# Mutations in a minibinder against a bacterial nucleotidyltransferase domain protein

Target sequence: MAEQISERLIEELKEVVTEFLRDYDVKVILFGSRARKDHHTGSDIDIGLIPYSVLDQSIITLLREKVEQLNIPYKVEIIDFSKTSKSFQKEALKEAVIWKD

Starting minibinder, 94 residues: QKKVTKKEVKKELKKLLKLRKKVINLRKKYGINNDLTNAFSKKSTEALKEIKKNVKKGKDNKKTLKKILIWQKKFRFMKKVLKLMHKEQLKAQQ

Folding the sequences together gives this model.
Amino acid sequence: MAEQISERLIEELKEVVTEFLRDYDVKVILFGSRARKDHHTGSDIDIGLIPYSVLDQSIITLLREKVEQLNIPYKVEIIDFSKTSKSFQKEALKEAVIWKD
Amino acid sequence: QKKVTKKEVKKELKKLLKLRKKVINLRKKYGINNDLTNAFSKKSTEALKEIKKNVKKGKDNKKTLKKILIWQKKFRFMKKVLKLMHKEQLKAQQ
Repeated sequence: MAEQISERLIEELKEVVTEFLRDYDVKVILFGSRARKDHHTGSDIDIGLIPYSVLDQSIITLLREKVEQLNIPYKVEIIDFSKTSKSFQKEALKEAVIWKD
Repeated sequence: QKKVTKKEVKKELKKLLKLRKKVINLRKKYGINNDLTNAFSKKSTEALKEIKKNVKKGKDNKKTLKKILIWQKKFRFMKKVLKLMHKEQLKAQQ
């Protein structure tokens, strides 16, 4: 029961994030332990945003506010890859799951 | 009503704390211990610590009230989840 509820809540998160960003030129990935399927109880949900063109920071702020309203029990990290190192990006992308391209 | 008062914020915080107490008591009563409810407990404890700090300081009452109302909704949701899990426990005993 708890695992089924958790899966439904994560799918709702995916739908909200991808729909919010539907009209933006940005790739959305799940990365980290949940993408690798080596996560544990209470592991964070790591969402990567990879803009193909300039993405206004106010959009990311609004997205974070939208996600905060969801009934997701886990911590959700939304990371703007345009502001990360290339080595971080390379590691994150090795096993990433694409949510929106 | 243009400005959110500290008194309003404290009133809604009191409601939030009552909801939290109900959820804690239901979880104990039903003997529910799993990854989902543990994660919620951790996240909500951290959020309440920050909310209480902001209520005490009186800093940006509108933002603080918004967070309180969001967490009231989350605790009402968790109460529903606990009742659903309990119904499944009862089914499994048959």

The site on the nucleotidyltransferase domain protein includes its N-terminal helix (Ala2, Ile5, Ser6, Leu9), the loop around Thr41, and the stretch from helical Glu68 through loop residue Tyr74. The binder meets it mainly with helices 2 and 3. All structures and effects described here come from computation, not from experiment. Each mutant is compared with the parent sequence, the best design up to that point.

## K3P

K3P scores level with the parent sequence, which is retained. Neither lysine nor proline at this binder loop position makes a lasting contact with the target.

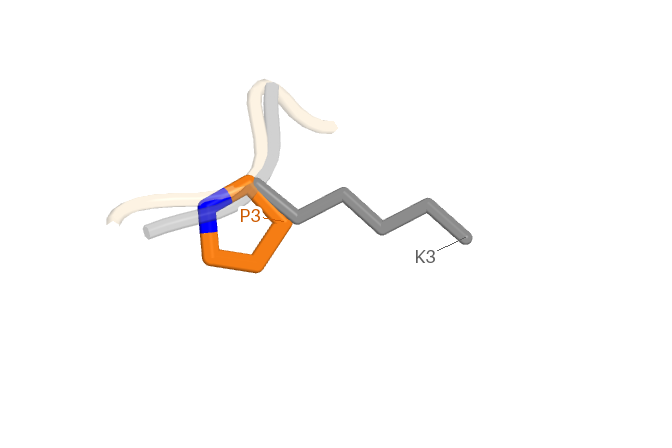
Close-up of K3P, with no target residue near enough to draw; close-ups show the old side chain in gray, the new one in orange and target residues in blue. Dashes in these pictures mark polar contacts in a single prediction; the description keeps to bonds found in a majority of the models.

## K67Y

K67Y is expected to make little difference and is not kept. In helix 3, Lys67 only grazes the target's Glu68, whereas tyrosine rests against it, but the added packing brings no evident gain.

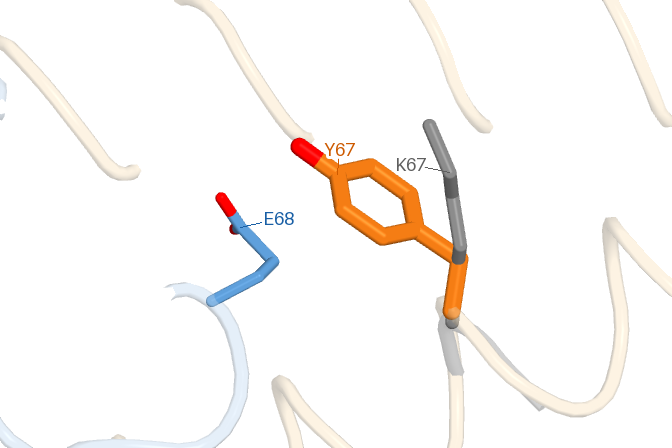
K67Y with target Glu68.

## N34D, A39L and E88Q

This mutant scores far below the parent sequence and has no reliable binding mode. Originally, the binder's Asn34 lies against target Ala2, Ala39 against Pro73 and Tyr74, and Glu88 against Met1. Leucine may be too bulky for the space alanine fills, although the mutations are not tested separately.

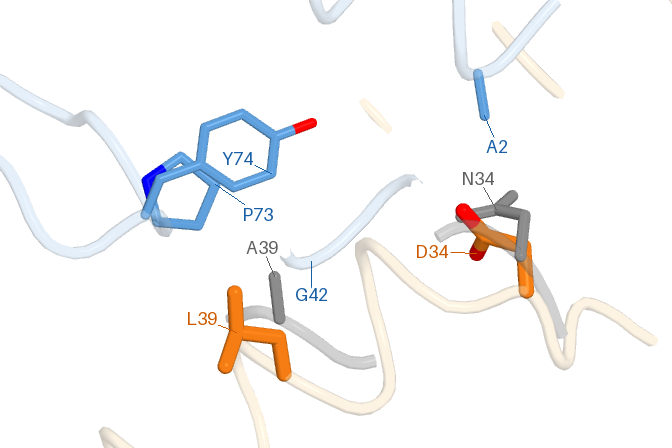
A39L and N34D with target Ala2, Gly42, Pro73 and Tyr74.

## F40M and K67L

Together, F40M and K67L are expected to hurt. Methionine in helix 2 brushes target Pro73 as lightly as phenylalanine does, while Leu67 gives up the marginal contact with target Glu68. The binder's Leu36 also loses its packing against target Ser6, suggesting a small shift at the interface.

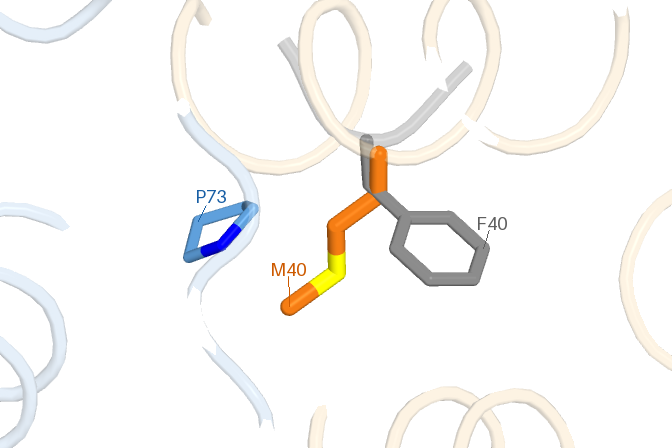
F40M with target Pro73.

## D35N

D35N is expected to reduce affinity sharply. Asp35, in helix 2, packs against and hydrogen-bonds to the target's Thr41, but with asparagine the complex cannot be modelled with confidence. The two side chains are similar in size, so the negative charge or the carboxylate's ability to accept hydrogen bonds probably matters.

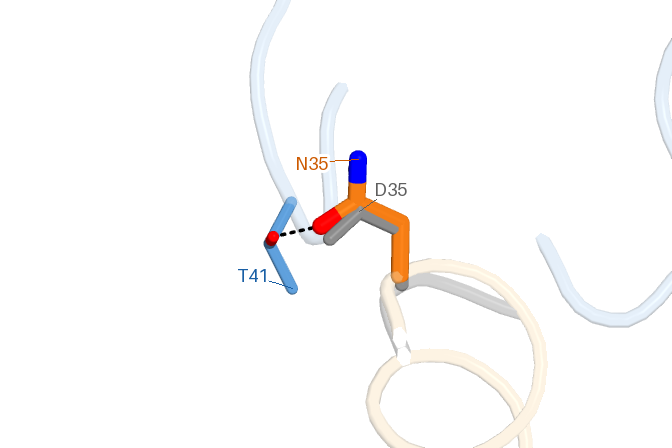
D35N with target Thr41.

## F77Y

By the score, F77Y is greatly inferior. Phe77 extends from helix 3 onto the target's Leu9 and Asn71, and adding a hydroxyl leaves no dependable docked structure. This partly hydrophobic spot may lack either the room or a partner for that polar group.

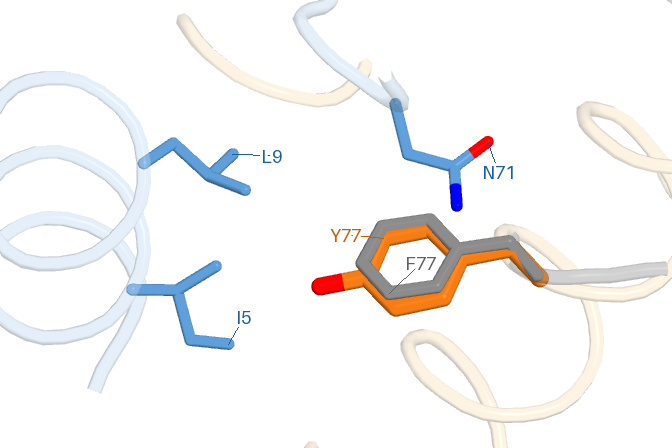
F77Y with target Ile5, Leu9 and Asn71.

## K43R, K66R and M85L

This combination scores above the parent sequence and replaces it. In helix 2, Lys43 hydrogen-bonds to the backbone of target Ile72 and Tyr74; arginine keeps the Ile72 bond and lies against Tyr74 and Lys75. In helix 3, Lys66 hardly reaches target Glu65, whereas Arg66 forms a salt bridge with Glu68. Leu85 extends methionine's contact with target Ala2 to Met1 and Ile5. Any of these changes could contribute to the gain.

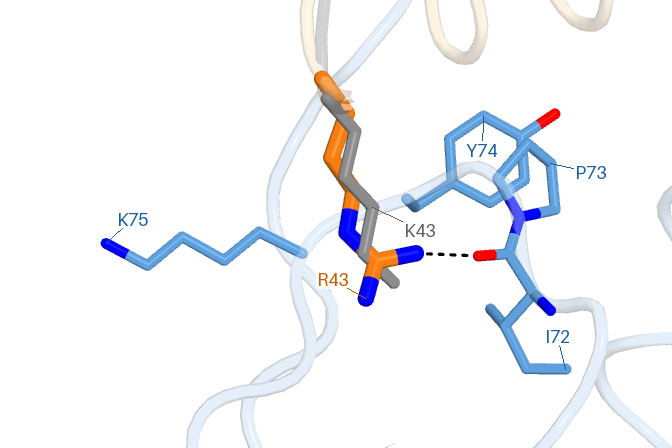
K43R with target Ile72, Pro73, Tyr74 and Lys75.

## K74Q

K74Q is expected to hurt. The binder's Lys74, in helix 3, hydrogen-bonds to the backbone of target Glu68 and Leu70, and glutamine keeps only the Leu70 bond. A long, positively charged donor probably suits the carbonyls at the end of this target helix better than a shorter, neutral one.

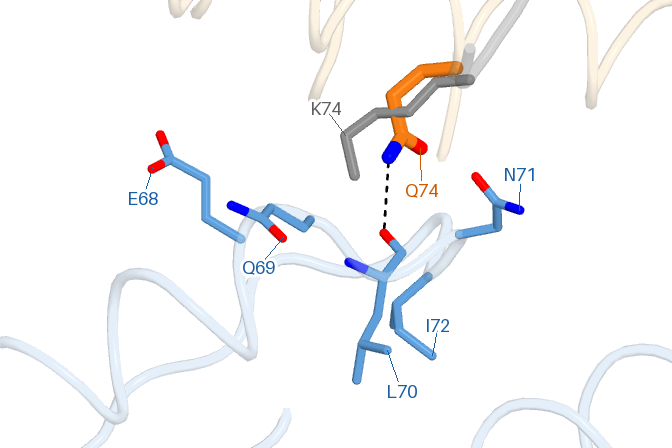
K74Q with target residues Glu68 through Ile72.

## R43E

R43E scores far below the parent sequence, with no trustworthy placement on the target. Glutamate cannot replace arginine's hydrogen bond to the backbone of target Ile72, and it offers less surface to Tyr74 and Lys75. Its charge may also be unfavorable beside backbone carbonyls.

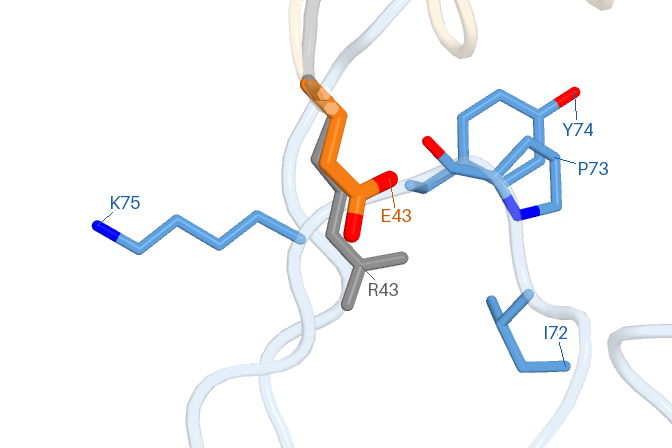
R43E laid onto the parent pose, with target Ile72, Pro73, Tyr74 and Lys75.

## F40M, K74I and F77L

A large loss of affinity is predicted for this mutant, whose binding mode is uncertain. It removes the aromatic rings that rest on target Pro73 (Phe40) and on Leu9 and Asn71 (Phe77). Isoleucine also cannot make the side-chain hydrogen bonds of the binder's Lys74. The share of each mutation is unknown.

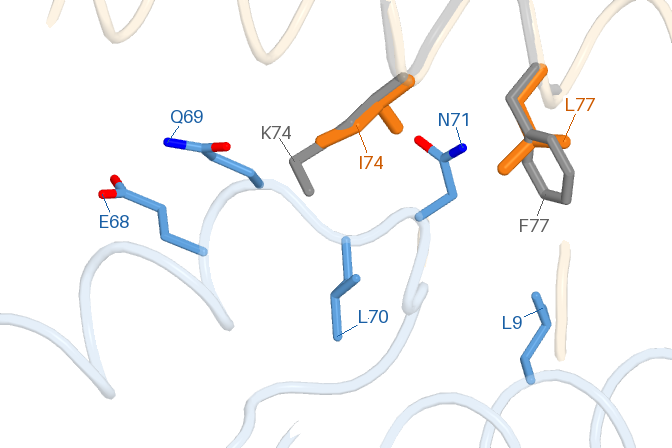
F77L and K74I laid onto the parent pose, with target Leu9 and Glu68 through Asn71.

## N34F and D35Y

The N34F and D35Y pair is markedly inferior by the score. The binder's Phe34 still contacts target Ala2, and Tyr35 still packs against Thr41, but the hydrogen bond to Thr41 disappears. As with D35N, losing the carboxylate is a plausible cause, though N34F may contribute.

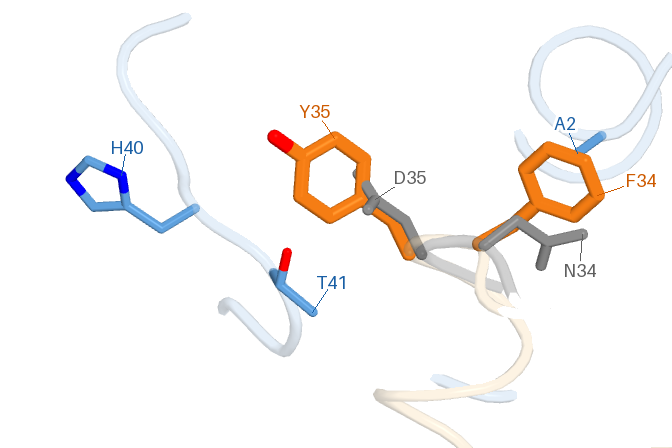
D35Y and N34F with target Ala2, His40 and Thr41.

## L36M

L36M is expected to enhance affinity and is carried forward. Leu36, in helix 2, touches the target's Ile5 and Ser6. Methionine keeps those contacts and also reaches Ala2, Pro73 and Tyr74. Its longer, flexible side chain appears to fill the space between the target's N-terminal helix and this loop more completely.

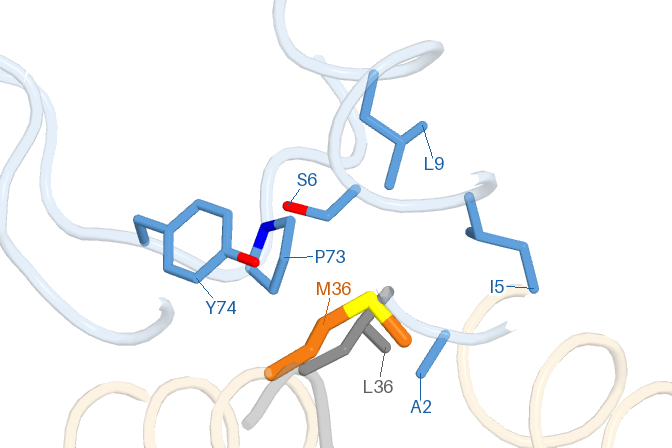
L36M with target Ala2, Ile5, Ser6, Leu9, Pro73 and Tyr74.

## D35E, K74P and L85I

This mutant scores well below the parent sequence and yields no credible complex. The mutations affect the binder's contacts with target Thr41 (Asp35), the Glu68 and Leu70 backbone (Lys74), and Met1 and Ala2 (Leu85). Proline is the likeliest culprit, since it removes the donor side chain and tends to disrupt helices, but its effect is not isolated.

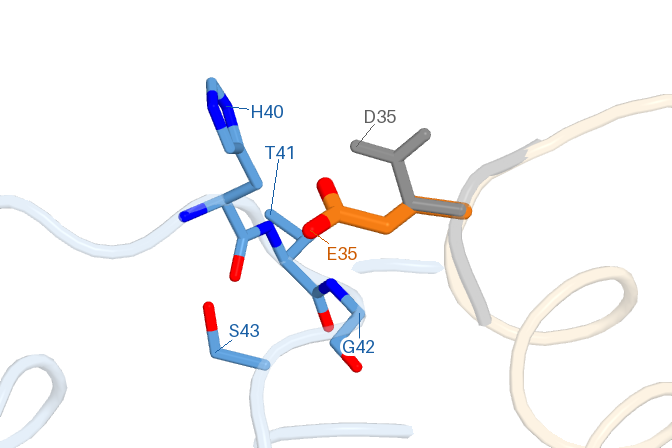
D35E laid onto the parent pose, with target His40, Thr41, Gly42 and Ser43.

## K67R and L84H

K67R with L84H is expected to reduce affinity. In the current parent sequence, Lys67 both packs against target Glu68 and forms a salt bridge with it; arginine retains only the salt bridge. Nearer the end of helix 3, His84 touches target Ile5 as leucine does, but its polar ring may be a poorer match for that aliphatic side chain.

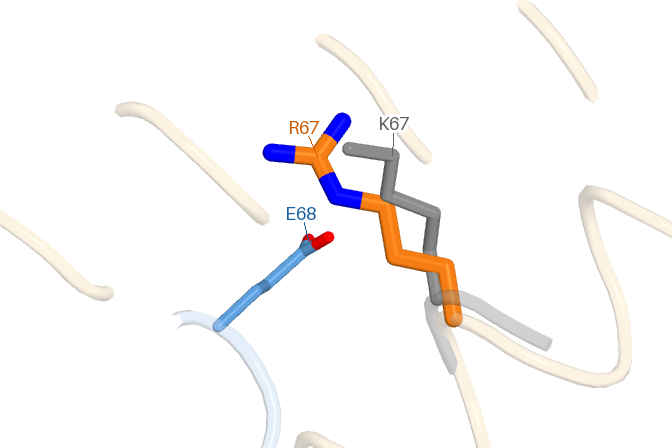
K67R with target Glu68.

## D35E and R43Y

The D35E and R43Y mutant is superior by the score and becomes the parent sequence. Glu35 leaves target Thr41 to form a salt bridge with target Arg34, and it both hydrogen-bonds to and packs against Tyr74. Tyr43 gives up the hydrogen bond to target Ile72 but still lies against Tyr74 and Lys75. The binder's Phe40 also gains a backbone-to-backbone hydrogen bond with target Pro73.

The longer reach of the carboxylate may explain the gain, although neither mutation is tested alone. D35E is evidently tolerated here, which points toward K74P or L85I in the earlier mutant containing it.

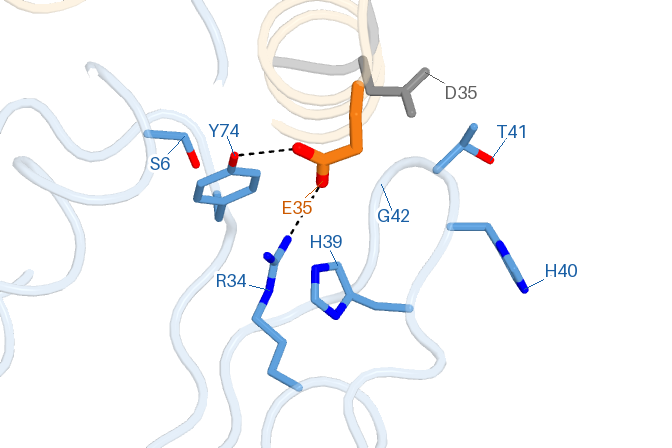
D35E with nearby target residues, including Arg34, His39, Thr41 and Tyr74.

## F77Q

F77Q scores below the parent sequence. Glutamine keeps the contact with target Asn71 but loses Leu9. The binder's Ile70 also comes away from target Glu68 and Gln69, while Glu35 picks up a contact with His39. Together with F77Y, this suggests that the position favors a nonpolar ring.

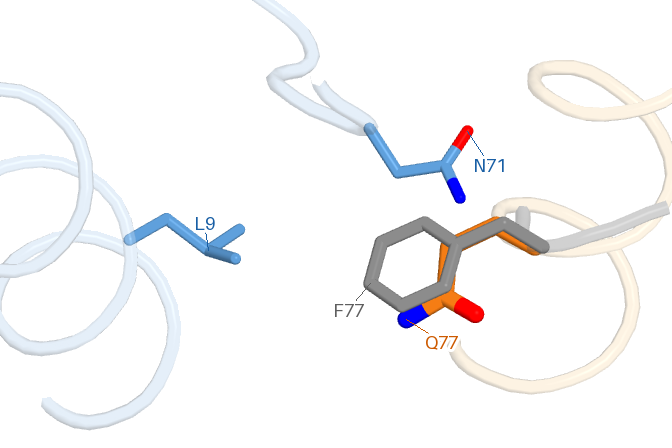
F77Q with target Leu9 and Asn71.

## Y43E

Y43E is expected to hurt severely, and no convincing binding mode remains. It removes the ring that covers target Tyr74 and Lys75. Glutamate again scores poorly here despite the nearby target lysine, perhaps because it provides neither broad packing nor a donor for the loop backbone.

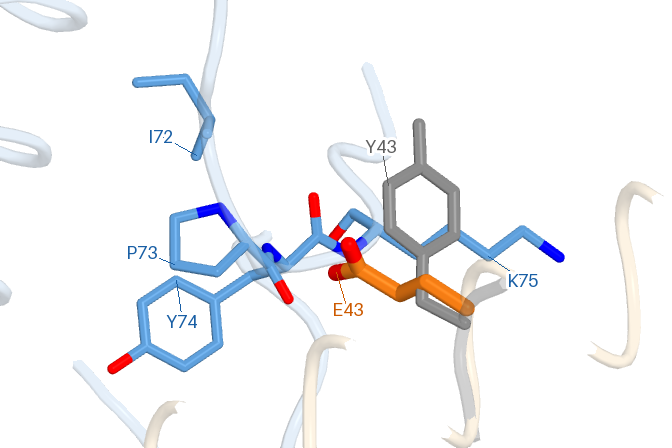
Y43E laid onto the parent pose, with target Ile72, Pro73, Tyr74 and Lys75.

## Y43K, K67R and I70V

This mutant is inferior by the score and is not adopted. Lys43 restores the hydrogen bonds to the backbone of target Ile72 and Tyr74, at the cost of tyrosine's packing. Arg67 loses the salt bridge to target Glu68, and the smaller Val70 keeps Gln69 but no longer reaches Glu68. The binder's Glu35 shifts toward target Thr41, losing its polar bonds to Arg34 and Tyr74, and binder Asn34 leaves Ala2. These scattered losses cannot be assigned to one mutation.

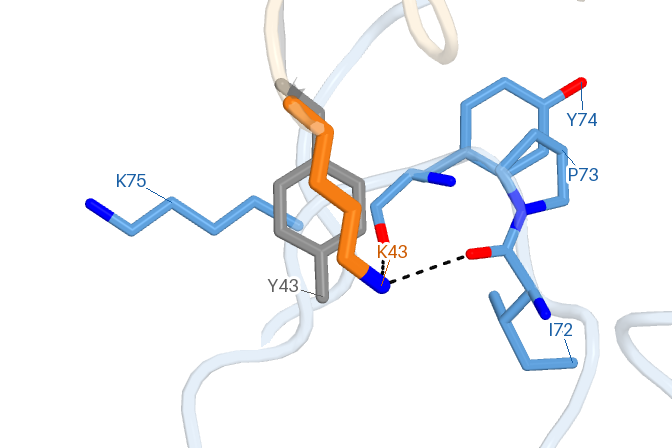
Y43K with target Ile72, Pro73, Tyr74 and Lys75.

## The resulting design

The best design carries D35E, L36M, K43Y, K66R and M85L. It scores far above the starting sequence, and its interface is predicted with confidence.

Final sequence: QKKVTKKEVKKELKKLLKLRKKVINLRKKYGINNEMTNAFSKYSTEALKEIKKNVKKGKDNKKTLRKILIWQKKFRFMKKVLKLLHKEQLKAQQ

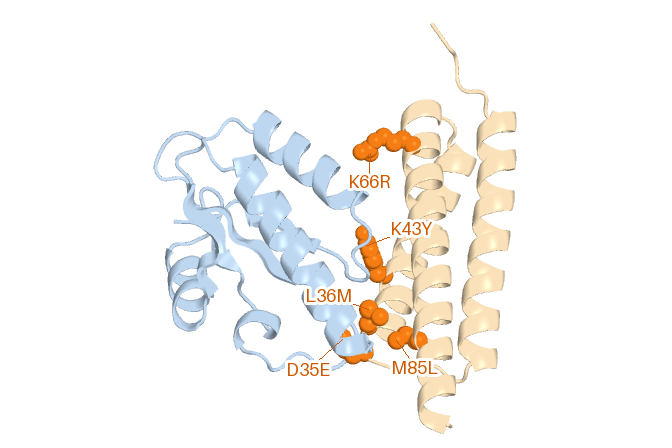
The whole final complex, with the target in pale blue, the binder in pale orange and side chains that differ from the start as orange spheres.

## What the predictions favor

On binder helix 2, the predictions favor a carboxylate at position 35, with glutamate reaching target Arg34 and Tyr74. Position 36 suits methionine, which spans the target's N-terminal helix and Pro73. The best design keeps a small Ala39 against target Gly42 and Tyr74, Phe40 against Pro73, and Glu46 paired with Lys75. Position 43 accepts a long basic side chain or tyrosine, with tyrosine preferred in the combinations tested.

On helix 3, the favored design has Lys74 bonding to the backbone of target Glu68 and Leu70, and Phe77 resting on Leu9 and Asn71. Arg66, Lys67 and Ile70 surround target Glu68, while Leu85 covers Met1, Ala2 and Ile5, though the individual benefits of these residues are less certain.

The clearest changes to avoid are asparagine at binder position 35, glutamate at 43, glutamine at 74, and tyrosine or glutamine at 77. Leucine at 39 and proline at 74 are also suspect, although each appears only alongside other mutations.